Client: The target is an archaeal HEPN domain-containing protein, with this sequence: MRNLEMARDYAQRAARCLREAQLALTEGDPPMAARRSQEALELAVKALLRALGIEYPRSYDVSDALLEHRGRLPQPIRGKVEDLARLVSDLAAVRGPAFYGYEREGIPASRAFTGSYAERVYRRVEEYVTEIKRLIDALPQED

The starting design is a 64-residue minibinder: MKEELDRHIDEFSKGRNPKTNKEFEKAGFEFLKSLDPATRERFIKAYGVIEAIVLFKQFVKANQ

What is the site like?

Consultant: It spans target helices, around D90 and Y117, and loop residues including Y102 and A112. Every structure and outcome here comes from computation, not measurement. Each mutant is compared with the parent, the best design so far.

Client: What does F to L at position 29, in binder helix 2, do?

Consultant: The starting design has no reliable placement, so F29's contacts are unknown. The modelled interface improves greatly, and this mutant becomes the parent. L29 rests against target Y102 and E105, where leucine probably fits more easily than a rigid ring.

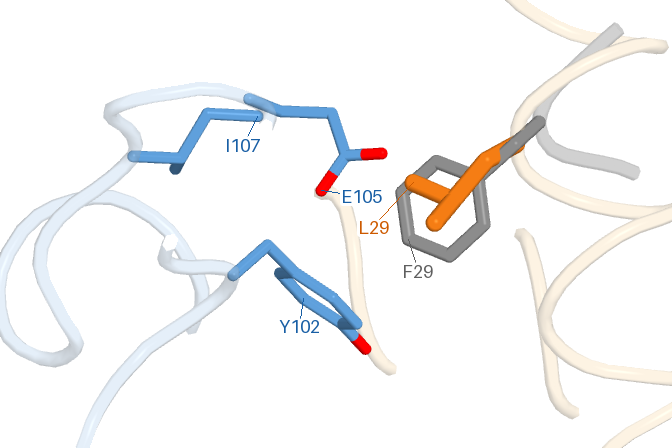
F to L at position 29, with the old side chain gray, the new orange, and target Y102, E105 and I107 blue. Dashes in these pictures mark polar contacts in a single prediction; the description keeps to bonds found in a majority of the models.

Client: And Q to V at position 58, in helix 4?

Consultant: Q58 lies against target R86 and hydrogen-bonds to D90. Valine is predicted to be very harmful. No dependable pose remains, perhaps because its side chain cannot form that bond.

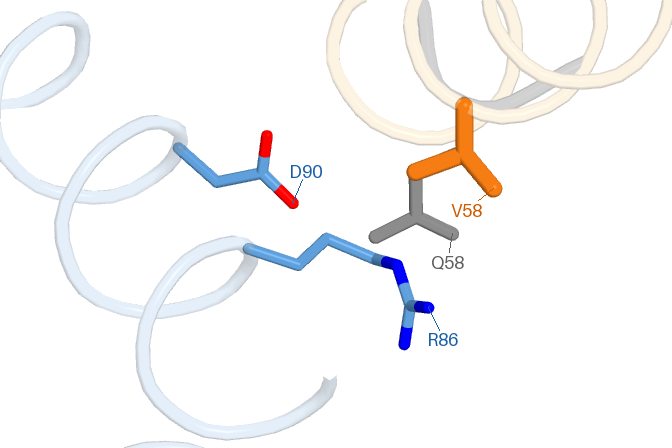
Q to V at position 58, overlaid on the parent's pose beside target R86 and D90.

Client: What about E to V at position 51, in the same helix?

Consultant: E51 contacts target Y117 and forms a salt bridge with R120. The mutant comes out far behind in the prediction. Its placement becomes uncertain, plausibly through loss of the charge pair.

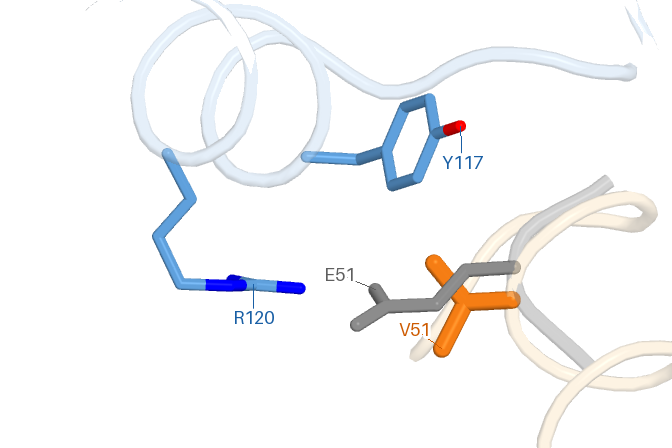
E to V at position 51, beside target Y117 and R120.

Client: How does N to Y at position 21, in helix 2, fare?

Consultant: N21 hydrogen-bonds to the backbone of target S89 and touches A93. The modelled interface deteriorates sharply. Tyrosine keeps only the A93 contact, and although contacts form elsewhere, binder V54, K57 and Q58 lose some, suggesting the ring shifts the binder.

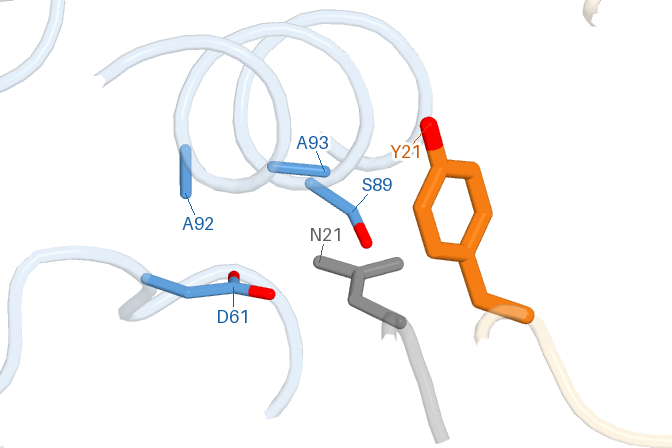
N to Y at position 21, near target S89 and A93.

Client: And E to W at position 25, a turn along?

Consultant: E25 leans on target Y102. Tryptophan is expected to hurt badly. It meets target D90, A93 and V94 instead, while binder N21, I50 and E51 lose packing, so its bulk may displace them.

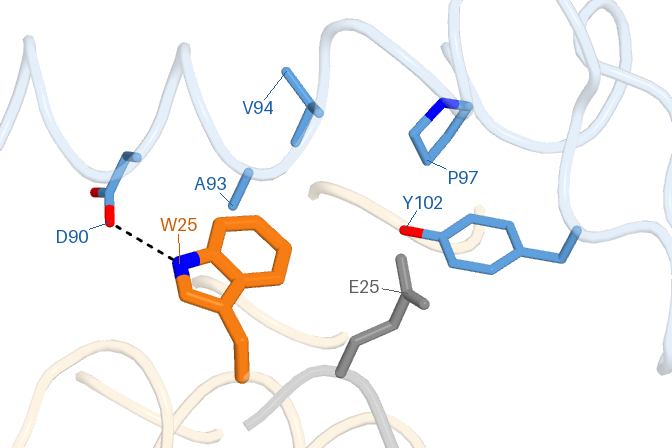
E to W at position 25, among target D90, A93, V94 and Y102.

Client: What of Y to S at position 47, in helix 3?

Consultant: Y47 only grazes target T114. Serine is predicted to impair binding severely. It grazes T114 too, while binder Q58 loses target R86 and binder E41 pairs with target R111. The local contacts don't explain this outcome.

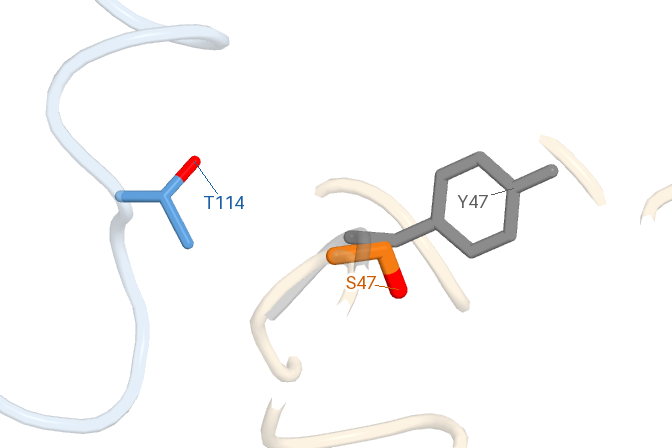
Y to S at position 47, beside target T114.

Client: And G to F at position 48, in the adjoining loop?

Consultant: G48 brushes target A112 and T114. This mutant falls far behind in the prediction and has no trustworthy pose. The loop may need glycine's small size or backbone freedom.

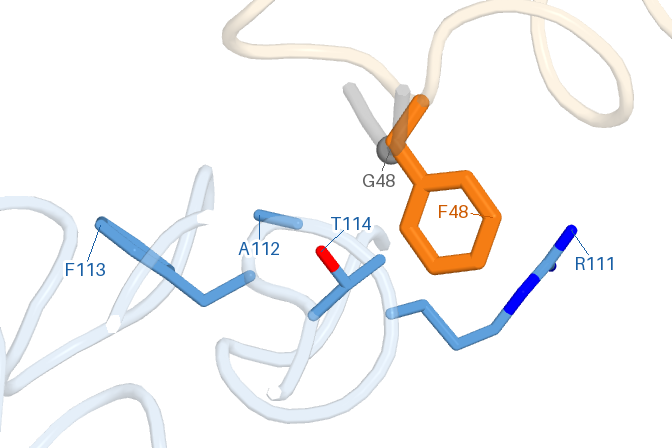
G to F at position 48, near target A112, F113 and T114.

Client: What happens with I to Y at position 53, in helix 4?

Consultant: I53 sits against target Y102. The modelled interface deteriorates greatly. Tyrosine finds no lasting partner, and binder V54 loses target D90. The ring is probably too large here.

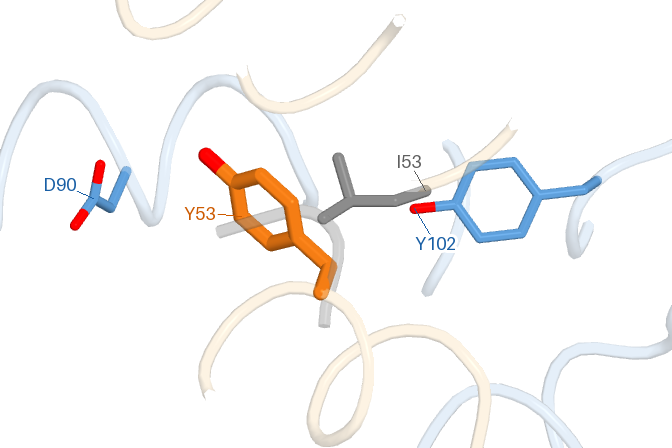
I to Y at position 53, with target D90 and Y102.

Client: And I to E at position 53?

Consultant: This replaces the same contact with target Y102 and is predicted to be very harmful. The binder has no clear placement, suggesting that charge is a poor substitute for compact hydrophobic packing.

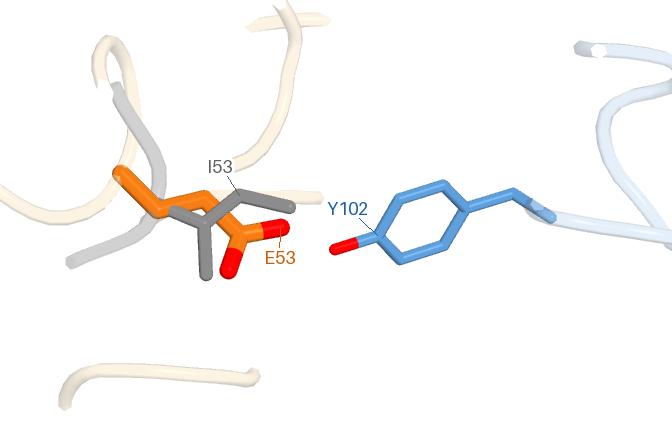
I to E at position 53, beside target Y102.

Client: How about Q to H at position 58?

Consultant: Q58 touches target R86 and hydrogen-bonds to D90. Histidine is predicted to be helpful, giving a new parent. It keeps both interactions and also packs against D90, though binder I50 loses target P97. The ring seems to add surface while preserving the bond valine cannot make.

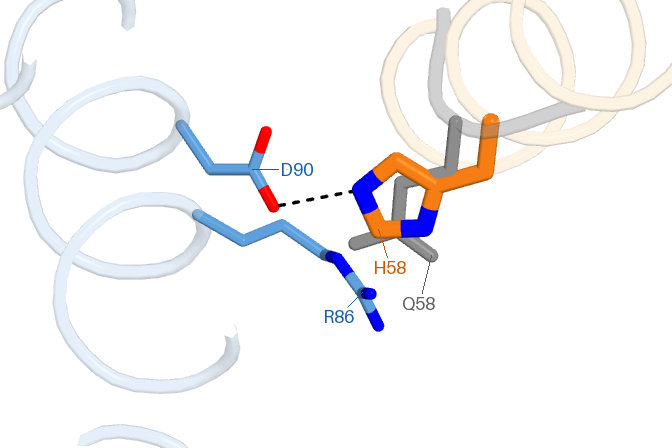
Q to H at position 58, with target R86 and D90.

Client: Next door, what does K to Y at position 57 do?

Consultant: K57 hydrogen-bonds to target S89 and forms a salt bridge with D90. Tyrosine is expected to hurt greatly. It holds no steady contact, and binder N21 loses its bond to the S89 backbone. The missing positive charge probably contributes.

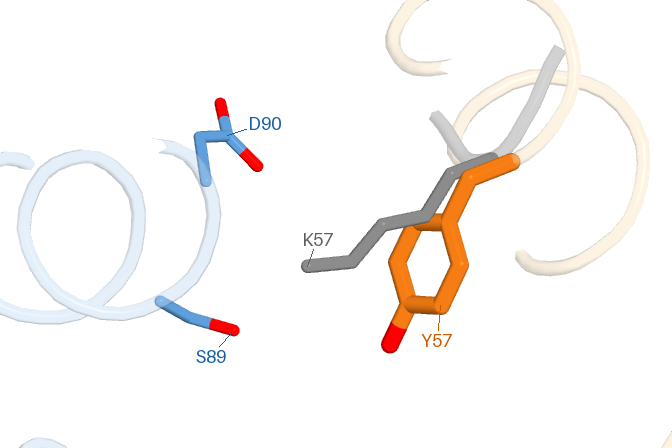
K to Y at position 57, beside target S89 and D90.

Client: And E to W at position 25 on this parent?

Consultant: E25 still touches target Y102. The mutant again comes out far behind in the prediction. Tryptophan lies on target D90 and A93, while binder I53 loses Y102 and H58 loses its D90 packing, consistent with crowding.

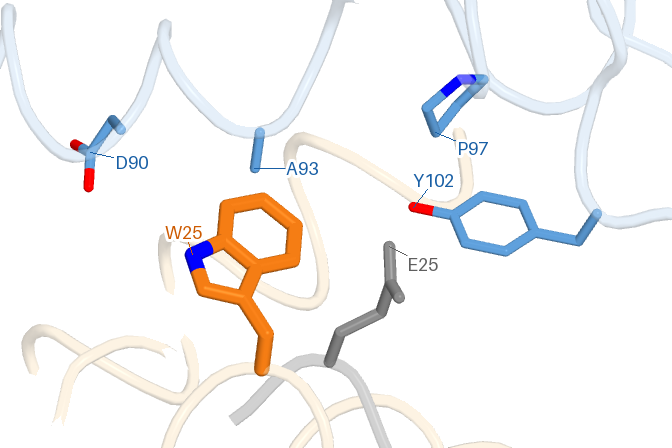
E to W at position 25, near target D90, A93 and Y102.

Client: What about E to K at position 51?

Consultant: E51 pairs with target R120 and rests on Y117. Reversing its charge is predicted to impair binding severely. Lysine retains Y117 but loses the salt bridge, and may repel R120.

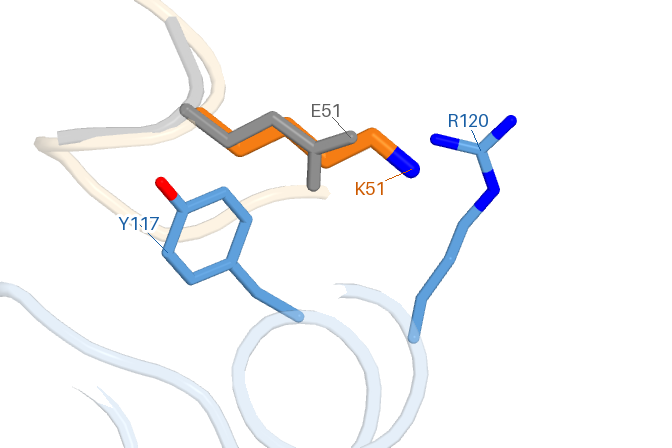
E to K at position 51, with target Y117 and R120.

Client: And K to R at position 57?

Consultant: K57 links target S89 and D90. The modelled interface deteriorates sharply. Arginine keeps the D90 salt bridge but not the S89 bond, and binder H58 loses its D90 packing. Shape apparently matters as well as charge.

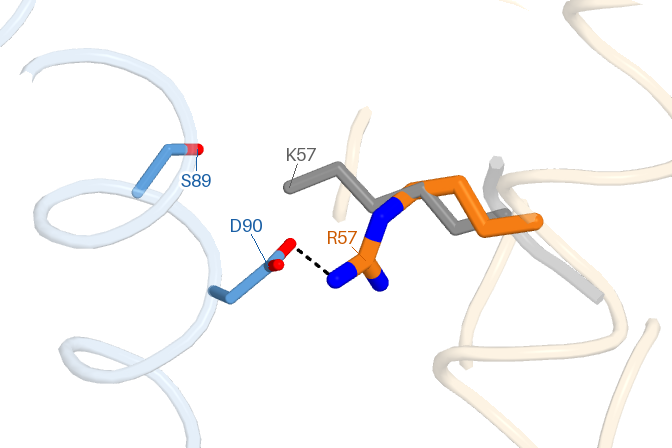
K to R at position 57, near target S89 and D90.

Client: How does I to A at position 50, in helix 4, fare?

Consultant: I50 contacts target V94, F113 and Y117, and shares a backbone hydrogen bond with A112. Alanine comes out ahead in the prediction and is carried forward. It keeps F113 and the backbone bond, while binder N21 gains a hydrogen bond to target S89. A smaller side chain may let the binder settle more comfortably.

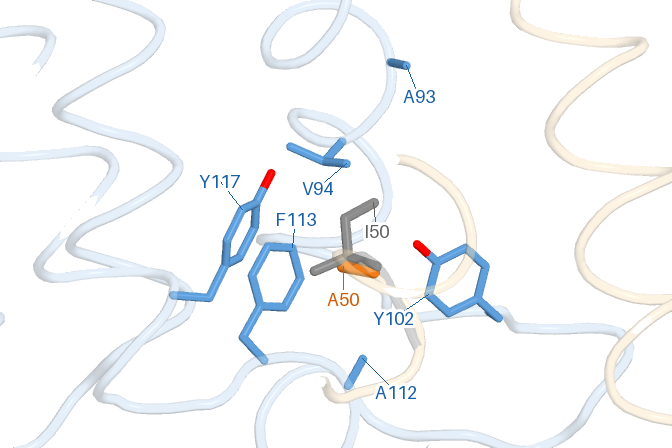
I to A at position 50, among target V94, A112, F113 and Y117.

Client: And L to K at position 29?

Consultant: L29 touches target Y102 and E105. Lysine is predicted to be harmless but no advance, so the parent stays. It loses Y102 while packing against E105 and forming a salt bridge there, perhaps an even trade.

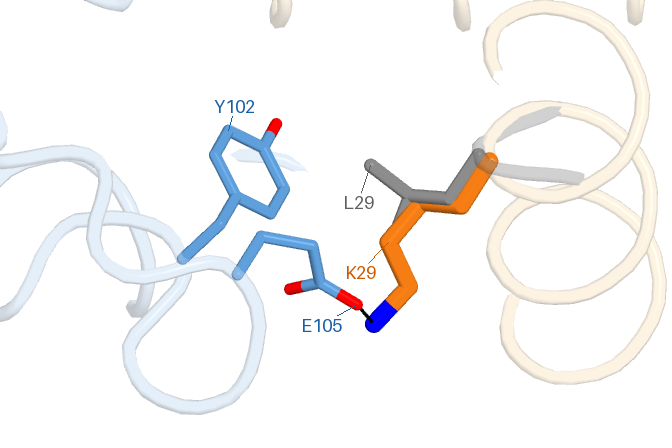
L to K at position 29, beside target Y102 and E105.

Client: What of E to W at position 51?

Consultant: E51 has its contacts with target Y117 and R120. Tryptophan is expected to hurt badly. It spreads over target L91, V94, Y117 and V121, but that hydrophobic contact apparently cannot replace the salt bridge.

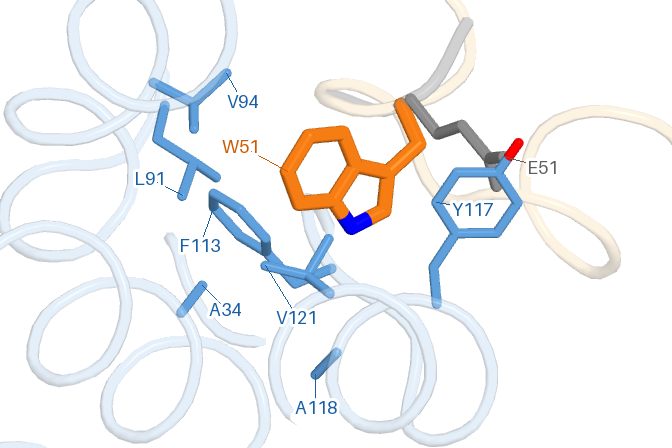
E to W at position 51, among target L91, V94, Y117 and V121.

Client: And K to Y at position 57, now alongside A50?

Consultant: K57 still engages target S89 and D90. The mutant comes out behind in the prediction. Tyrosine has no stable partner, and binder N21 loses S89 and A93, suggesting that lysine helps hold this region in place.

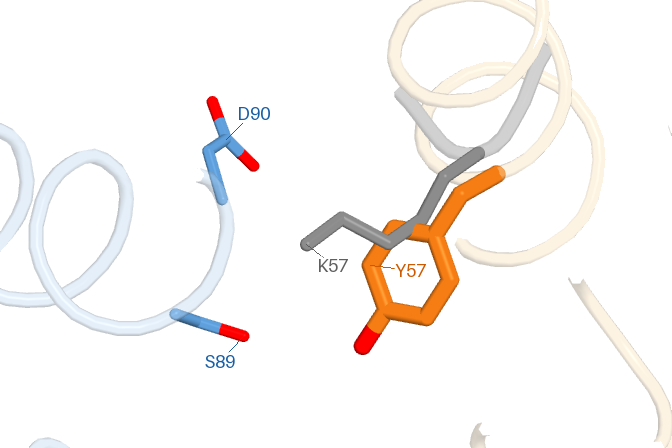
K to Y at position 57, with target S89 and D90.

Client: What does L to M at position 29 do?

Consultant: L29 rests on target Y102 and E105. The modelled interface is about as good, and the parent keeps leucine. Methionine makes the same contacts, probably because it is similarly sized and flexible, and binder K33 now touches E105.

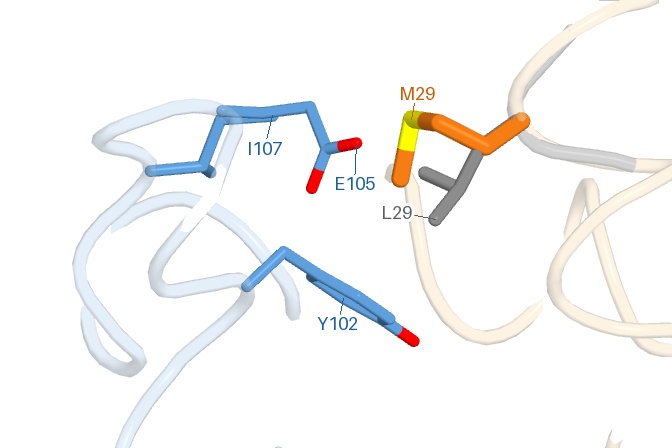
L to M at position 29, near target Y102, E105 and I107.

Client: Which design is best overall?

Consultant: The one combining F to L at position 29, Q to H at position 58 and I to A at position 50. It comes out far ahead of the start in the prediction, with a confidently modelled interface: MKEELDRHIDEFSKGRNPKTNKEFEKAGLEFLKSLDPATRERFIKAYGVAEAIVLFKHFVKANQ

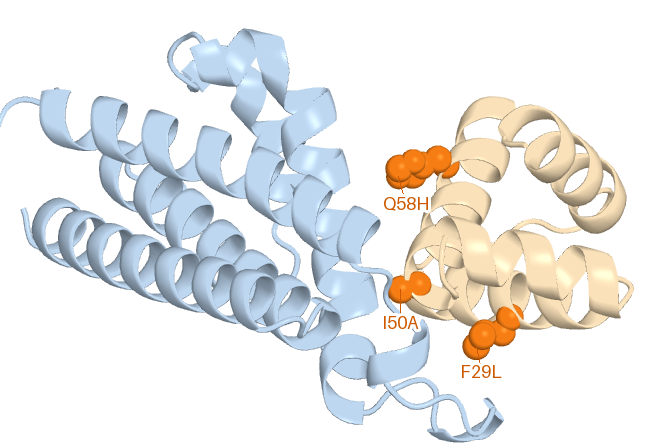
The final complex, with the target pale blue, the binder pale orange and side chains differing from the start as orange spheres.

Client: So what does this target want from a binder?

Consultant: The predictions favor precise polar partners on binder helix 4: glutamate at 51 for target R120, lysine at 57 for S89 and D90, and histidine at 58 for R86 and D90. They also favor compact hydrophobic residues, with alanine at 50 against target F113 and isoleucine at 53 against Y102. Binder V49 and A50 add backbone bonds to target A112, although position 49 is untested.

On helix 2, they favor asparagine at 21 for target S89 and glutamate over tryptophan at 25. Position 29 accepts leucine, methionine or lysine beside target E105. They argue against large aromatics at binder positions 21, 25, 29, 48, 51, 53 and 57, negative charge at 53, serine in place of Y47, and giving up a salt bridge or hydrogen bond merely to add bulk.